Designing a nanobody against grapevine GEP4

Our target is the mitochondrial phosphatidylglycerophosphatase GEP4 from Vitis, with this sequence: MWWADLKAALGQRFNFEGIICSAVVLAKDRHLALPHVAVPDIRYIDWAELHRRGFKGVVFDKDNTLTKPYSLTLWEPIGSSLQQCKSVFGHDIGVFSNSAGLYEYDPDGSKARVLEGAIGIEVIRHRVKKPAGTAEEIEKHFGCASSLLIMVGDRPFTDIVFGNRNGFLTILTEPLSLAEEPFLVKQVRKLEAFVVNRCYKRGLKPTNHSLLPDAQECVKNPPPL

Here is the starting nanobody, numbered sequentially rather than by an antibody scheme: QVQLVETGGGLVQPGGSLRLSCTASGFTFSKYWMNWVRQAPGKGLEWLSRISRAGIFMKYADSVKGRFTISRDNAKNTLYLQMNSLQPDDTAVYFCARETFDDDTDRVILDSWGQGTQVTVSS

Computed backbone of the complex, before any changes:
Amino acid sequence: MWWADLKAALGQRFNFEGIICSAVVLAKDRHLALPHVAVPDIRYIDWAELHRRGFKGVVFDKDNTLTKPYSLTLWEPIGSSLQQCKSVFGHDIGVFSNSAGLYEYDPDGSKARVLEGAIGIEVIRHRVKKPAGTAEEIEKHFGCASSLLIMVGDRPFTDIVFGNRNGFLTILTEPLSLAEEPFLVKQVRKLEAFVVNRCYKRGLKPTNHSLLPDAQECVKNPPPL
Amino acid sequence: QVQLVETGGGLVQPGGSLRLSCTASGFTFSKYWMNWVRQAPGKGLEWLSRISRAGIFMKYADSVKGRFTISRDNAKNTLYLQMNSLQPDDTAVYFCARETFDDDTDRVILDSWGQGTQVTVSS
């Protein structure tokens, strides 16, 4: 009984490929780890404004963006925001995950199908392990260029680097829960925070997105006082 | 109970500097984005700045950008505002405030406030 749980925890793969890819990319193009905008969670995003600006679809990471780690159910407090996103973008919403829908870790698509049933959003099937690779499979899924798409995730080294490399508008969210993450994942988060902070201290800025030069315009702010 | 206490206000000459502190208790400080707001005599509230949980992402009102710096120390449960190049129109009561999302109104709100600290810029 405890052996099965221990083997599952120890069998989790650490994303060394993602770390190496991020290090190589950031040695050359350090600003790619910097999001266009950061928010506490997706409730802060004005989906209607993004659609008005000409964006055609939204791509989400799953873990710590839509669900807590190891959960296959939506984090309940963001439900109304996700419903607003669906009402604005219709079926042009997808999950792009390094687990569910990635053939290496979900070869029969069973994780993807369970997640789709639980959250009502299509999970993109693909072979790309973020931050590496191109947006080709995502572009085929949406039928448009990734420059018309939004990437939403909580990881600078995977979600933000992948999105910026491929021309997405990138929105960084805070993780929903750190309590259930493995020790090594927590250490990578510390490294991500350190690198991003060092980039800002060196005066690096994210690139502008042509559809939304001031990305803060898509973010809900405290009301006028 | 949530409690925010601002300190560090006072009288300063134009061009001077001042550092405000806000000590938090009664909640997990590191789980919340934090804000500074001020109220000048006879005027409404003016939002100044916000800072993310880890202190990496900051935003400033145009009126203070380049002169004020928000920061936090989560180990000390303390929020800071470094104010440089102060001018007479910076005279106000300065508040720290905790940010949250109000699901009922679908809005970002400032749900807990300190009592404020007076900053007076005068020769």

Every structure we discuss, and every gain, loss or neutral effect, is a computational estimate rather than a measurement.

We begin with two mutations in the nanobody, W33Y in CDR1 and D106E in CDR3. Predicted binding is greatly reduced. In the starting design, W33 lies against the target's V39, P40 and E174 and hydrogen-bonds to that glutamate, while D106 forms a salt bridge with target K220. The variant cannot be placed reliably on GEP4, and with two changes at once we cannot say which is responsible. The starting design remains the parent sequence.

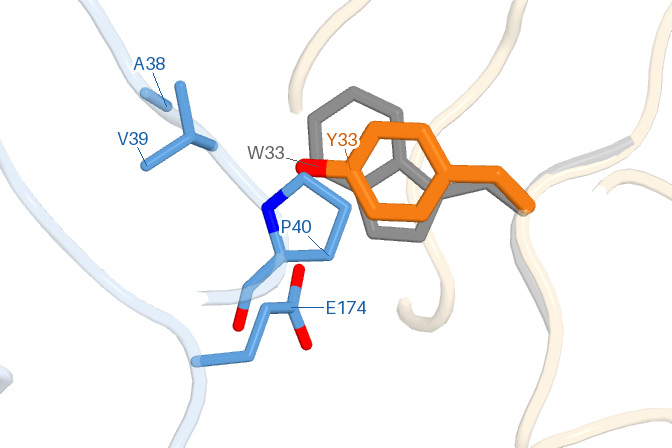
W33Y laid onto the earlier pose, with the old side chain in gray, the new one in orange, and target A38, V39, P40 and E174 in blue. Here and below, any dashes link polar atoms that lie close in one sampled model; the text follows the consensus of the predictions, so the two can differ.

Round two reverses a charge in CDR1 with K31E. Predicted affinity is higher, and this becomes the parent sequence. Neither the lysine nor the glutamate makes a lasting contact with GEP4. Elsewhere, the nanobody's I56 picks up target V196, and its R53 loses a salt bridge to target E174. These contacts do not readily explain the gain.

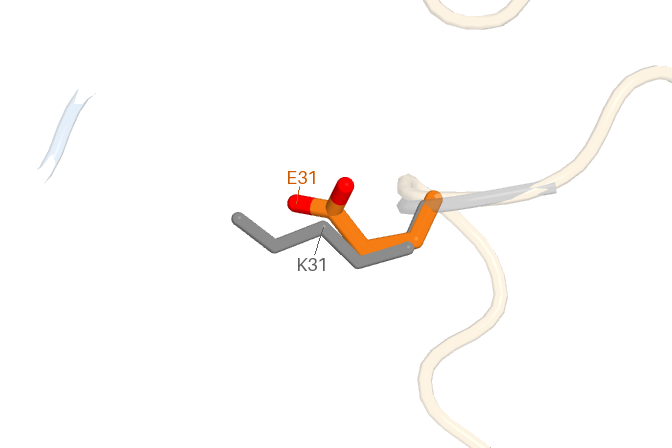
K31E, with no target residue near enough to draw.

In round three we have W33Y by itself, and it is predicted to be severely damaging. The parent's tryptophan covers target A38, V39, P40 and E174, with its hydrogen bond to E174; the tyrosine variant has no dependable binding mode. So this mutation needs no help from D106E to do harm. Tyrosine is also aromatic and can also donate a hydrogen bond, but its ring is smaller and its donor sits in a different place. The site probably depends on the particular shape of the indole.

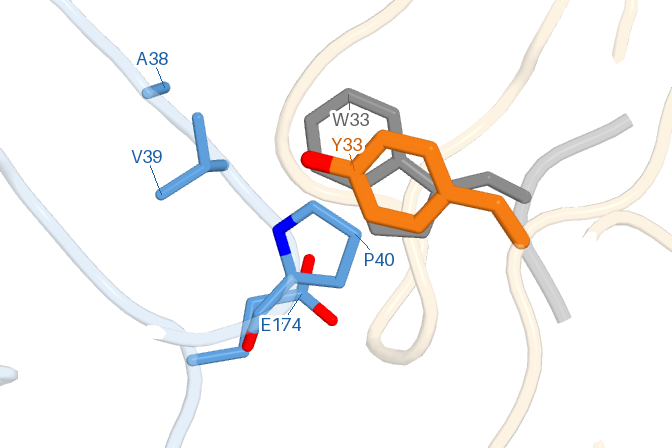
W33Y beside target A38, V39, P40 and E174.

Round four pairs F57I in CDR2 with V108Q in CDR3. Predicted affinity is much lower. In the parent sequence, F57 occupies a hydrophobic patch formed by target P35, A38, L172, V196 and Y200, and V108 rests against target Y44, K220, N221 and P222. After the changes, the complex is too uncertain for us to read contacts. Removing an aromatic ring could leave the first patch underfilled, and a longer, polar glutamine could fit the second poorly, but we cannot separate the two.

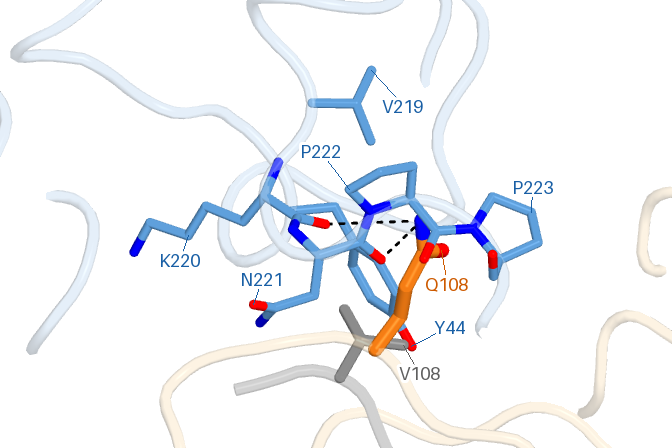
V108Q among target Y44 and residues V219 through P223.

Round five changes the same positions, with F57V and V108I. Predicted binding is again sharply reduced, and the nanobody has no well-defined placement. Both side chains stay hydrophobic this time, so that property alone is evidently insufficient. Valine may be too short to span the surface that F57 covers, or isoleucine may crowd the space by target Y44 and P222.

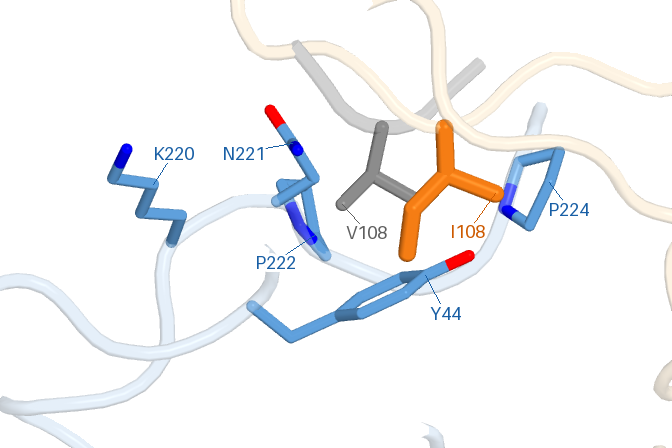
V108I with target Y44, K220, N221, P222 and P224.

For round six, the mutation is F101Q in CDR3, and predicted affinity falls steeply. The phenylalanine lies against target R43 and Y44, whereas glutamine leaves no trustworthy model of the complex. An aromatic face is a good partner for both an arginine and a tyrosine, and a flexible amide probably cannot replace it.

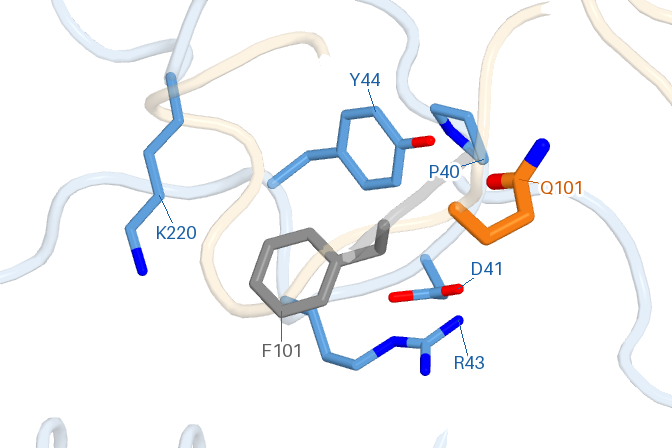
F101Q laid onto the earlier pose, near target P40, D41, R43, Y44 and K220.

Round seven brings E99D and V108P, both in CDR3. The pair is predicted to be advantageous, and both enter the parent sequence. The shorter aspartate keeps the hydrogen bond that E99 made to target Y44, though it gives up the packing against that residue. Proline touches the same target residues as valine did: Y44, K220, N221 and P222. Nearby, backbone hydrogen bonds appear between nanobody T100 and target Y44, and between nanobody D106 and target K220, while I56 loses touch with target V196. Proline restricts the backbone, so the loop may be held in a more suitable shape, but the credit belongs to the pair.

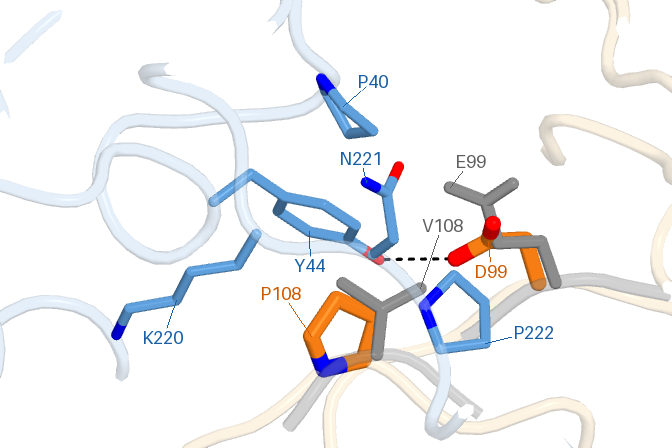
V108P and E99D with target P40, Y44, K220, N221 and P222.

In round eight, CDR3 receives F101R and D103T. Predicted binding is far weaker. The parent holds target R43 in two ways, through the ring of F101 and a salt bridge from D103. The variant docks differently: R101 has a backbone hydrogen bond to R43 but sits near the positive charge of target K68, and T103 only grazes R43. Adding a positive charge and removing a negative one plausibly suits this basic region badly.

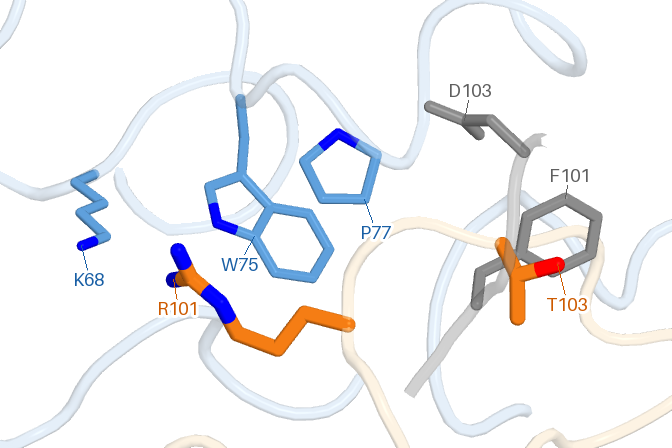
F101R and D103T near target K68, W75 and P77, with the old binder laid onto the new pose.

Round nine takes us to CDR2, with R53H and F57I. The combination is predicted to be highly damaging. The parent's R53 leans on target E174 and makes backbone-mediated hydrogen bonds with E174 and P175, while F57 fills its hydrophobic patch. No reliable arrangement emerges for the variant. Histidine lacks arginine's reach, which could matter. Notice also that each variant so far without F57 has fared badly, although always with a second mutation present.

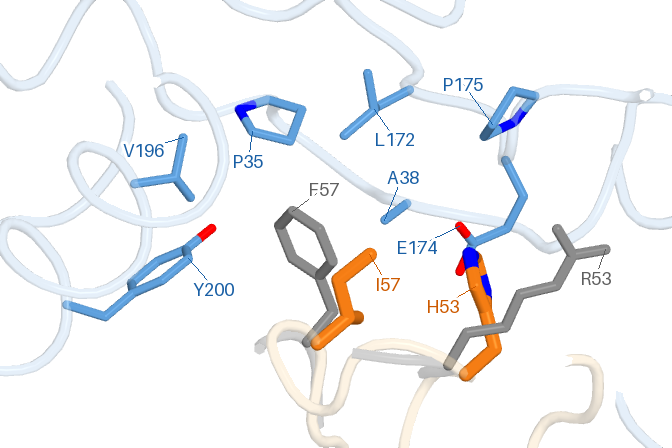
F57I and R53H laid onto the earlier pose, with target P35, A38, L172, E174, P175, V196 and Y200.

Round ten is D104E in CDR3, and predicted binding is essentially unchanged. Neither acid engages the target consistently, which may be why the extra methylene is tolerated. The nanobody's R107 gains a contact with target P223, to no clear benefit, and the parent sequence keeps D104.

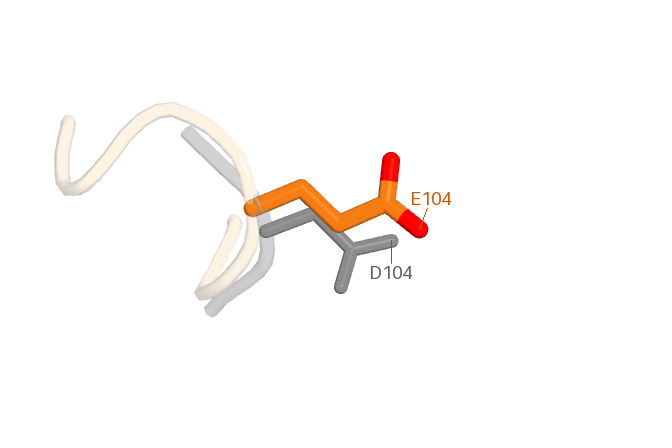
D104E, with no target residue within drawing range.

Round eleven combines T100V and P108T in CDR3. Here predicted affinity is far lower. Position 100 loses its backbone hydrogen bond to target Y44, and T108 only brushes Y44 and P222, where proline sat snugly. The nanobody shifts, and although R53 regains its salt bridge to target E174, W33 loses its hydrogen bond to that residue and its contacts with A38 and V39. Valine has the same backbone groups as threonine, so the lost bond at 100 suggests a repositioned loop, with effects reaching as far as CDR1.

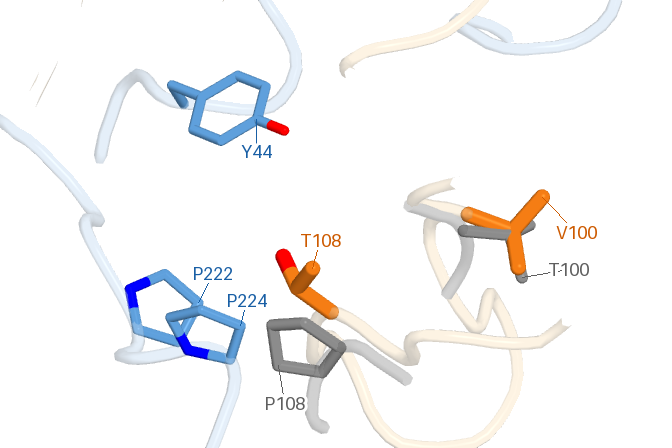
P108T and T100V near target Y44, P222 and P224, with the old binder laid onto the new pose.

In round twelve, D103E lengthens an acidic side chain in CDR3. Predicted binding is strongly reduced. Aspartate forms the salt bridge to target R43, but glutamate misses it and merely skims target P77. The backbone hydrogen bond between D106 and target K220 goes too. The charge is the same, so the likely problem is where this version of the loop places it.

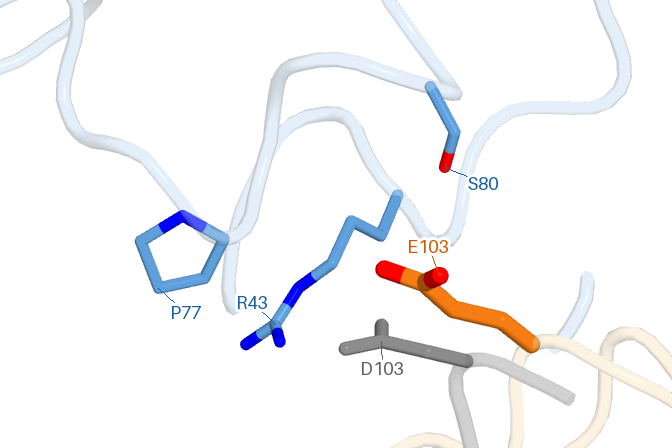
D103E with target R43, P77 and S80.

Round thirteen adds a methyl group in CDR2, with S52T. This is predicted to be very damaging. Serine makes only glancing contact with target E174, yet with threonine the nanobody's position becomes uncertain. So light a contact does not explain the loss, though a branched side chain might disturb the loop that carries R53 and F57.

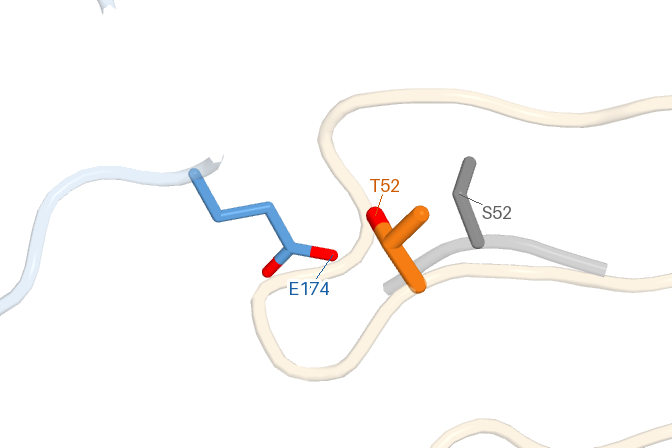
S52T beside target E174.

Round fourteen puts D99L together with D103E in CDR3. Predicted binding is improved, and the double mutant becomes the parent sequence. Leucine trades the hydrogen bond to target Y44 for nonpolar contact with Y44 and P222, and this time E103 keeps the salt bridge to target R43. Nanobody F101 adds a backbone hydrogen bond to Y44, and I56 recovers target V196. D106 gains a hydrogen bond to target S80 while losing its backbone bond to K220. Compare this with round twelve, where the only difference is position 99. Leucine turns a large predicted loss into a gain, perhaps by seating the loop so that the longer acid meets R43. We cannot tell whether E103 itself adds anything.

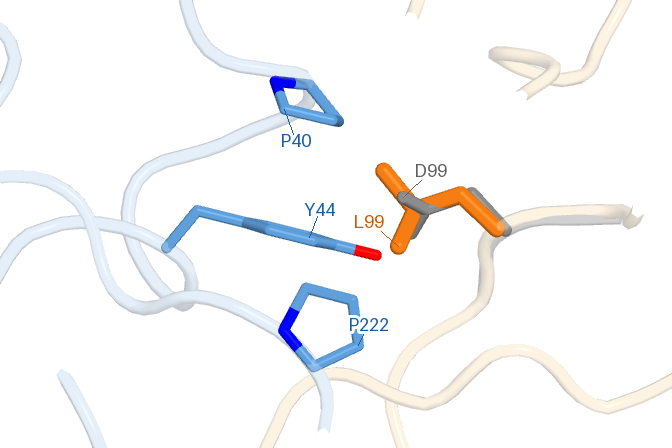
D99L with target P40, Y44 and P222.

Round fifteen returns to CDR1 with W33M, and predicted affinity is much lower. Methionine touches target P40 and Y44, giving up tryptophan's contacts with A38, V39 and E174. The nanobody moves, and new interactions form, including a salt bridge from E31 to target K68 and a hydrogen bond from S52 to target E174. Meanwhile, R50, R53 and I56 lose interactions with target Q216, E174 and A193, respectively. As with tyrosine, the replacement seems unable to reproduce the indole's broad surface and well-placed donor.

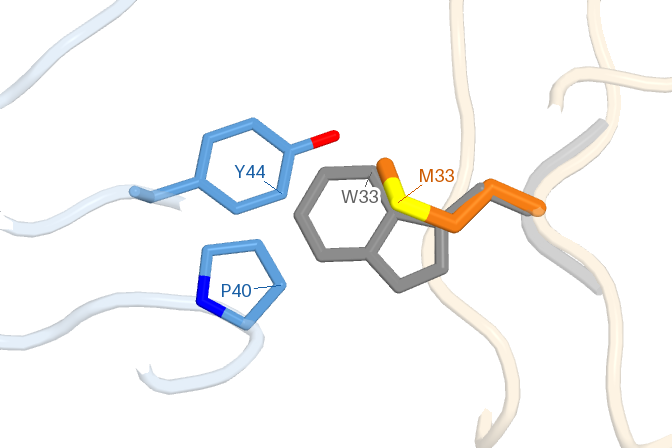
W33M near target P40 and Y44, with the old binder laid onto the new pose.

Round sixteen joins W33M to R50N in CDR2. Predicted binding is heavily reduced relative to the parent sequence. Methionine again settles on target P40 and Y44, and the short asparagine loses the hydrogen bonds that R50 makes to target Q216 and N221. In the shifted complex, the nanobody's S52 and R53 find new contacts around target P40, but I56 comes away from target A193, V196 and N197. Since W33M is already damaging alone, the separate cost of R50N is unknown.

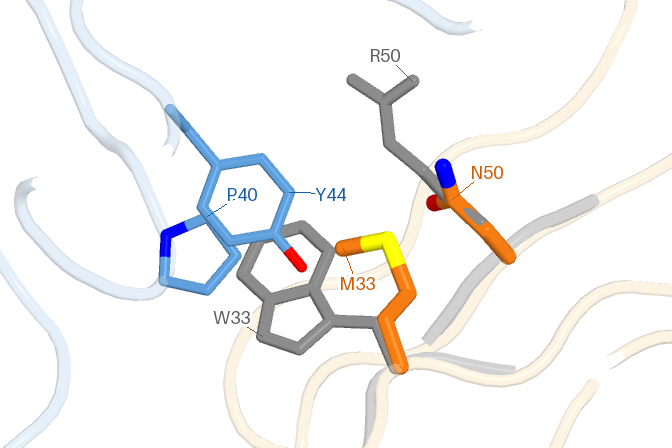
W33M and R50N near target P40 and Y44, with the old binder laid onto the new pose.

The best design is therefore the one from round fourteen. It differs from the start by K31E, E99L, D103E and V108P, its predicted binding is greatly improved, and its interface is modelled with confidence. Here is its sequence: QVQLVETGGGLVQPGGSLRLSCTASGFTFSEYWMNWVRQAPGKGLEWLSRISRAGIFMKYADSVKGRFTISRDNAKNTLYLQMNSLQPDDTAVYFCARLTFDEDTDRPILDSWGQGTQVTVSS

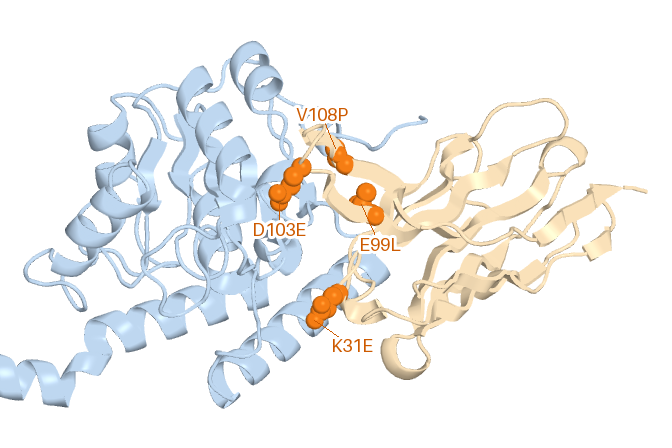
The final complex, with the target in pale blue, the nanobody in pale orange and the side chains that differ from the start as orange spheres.

So what does GEP4 want from this nanobody? The predictions favor tryptophan at 33, covering target A38 to P40 and hydrogen-bonding to E174, and phenylalanine at 101, against target R43 and Y44. They also favor a small serine at 52. Single mutations support all three. Phenylalanine at 57, next to I56 on the hydrophobic patch, and the hydrogen-bonding arginines at 50 and 53 look worth keeping, although that evidence comes from paired changes.

Around target Y44 and P222, the predictions favor leucine at 99 and, less directly, proline at 108. Acids at 103 and 106 meet target R43 and K220, and glutamate is preferred to lysine at 31 for reasons the contacts do not reveal. The changes to avoid are those that shrink the aromatic side chains, make the loop facing R43 more positive, or put polar residues in the packing sites. And treat conservative substitutions with care: in these models, even the choice between aspartate and glutamate depends on the rest of the loop.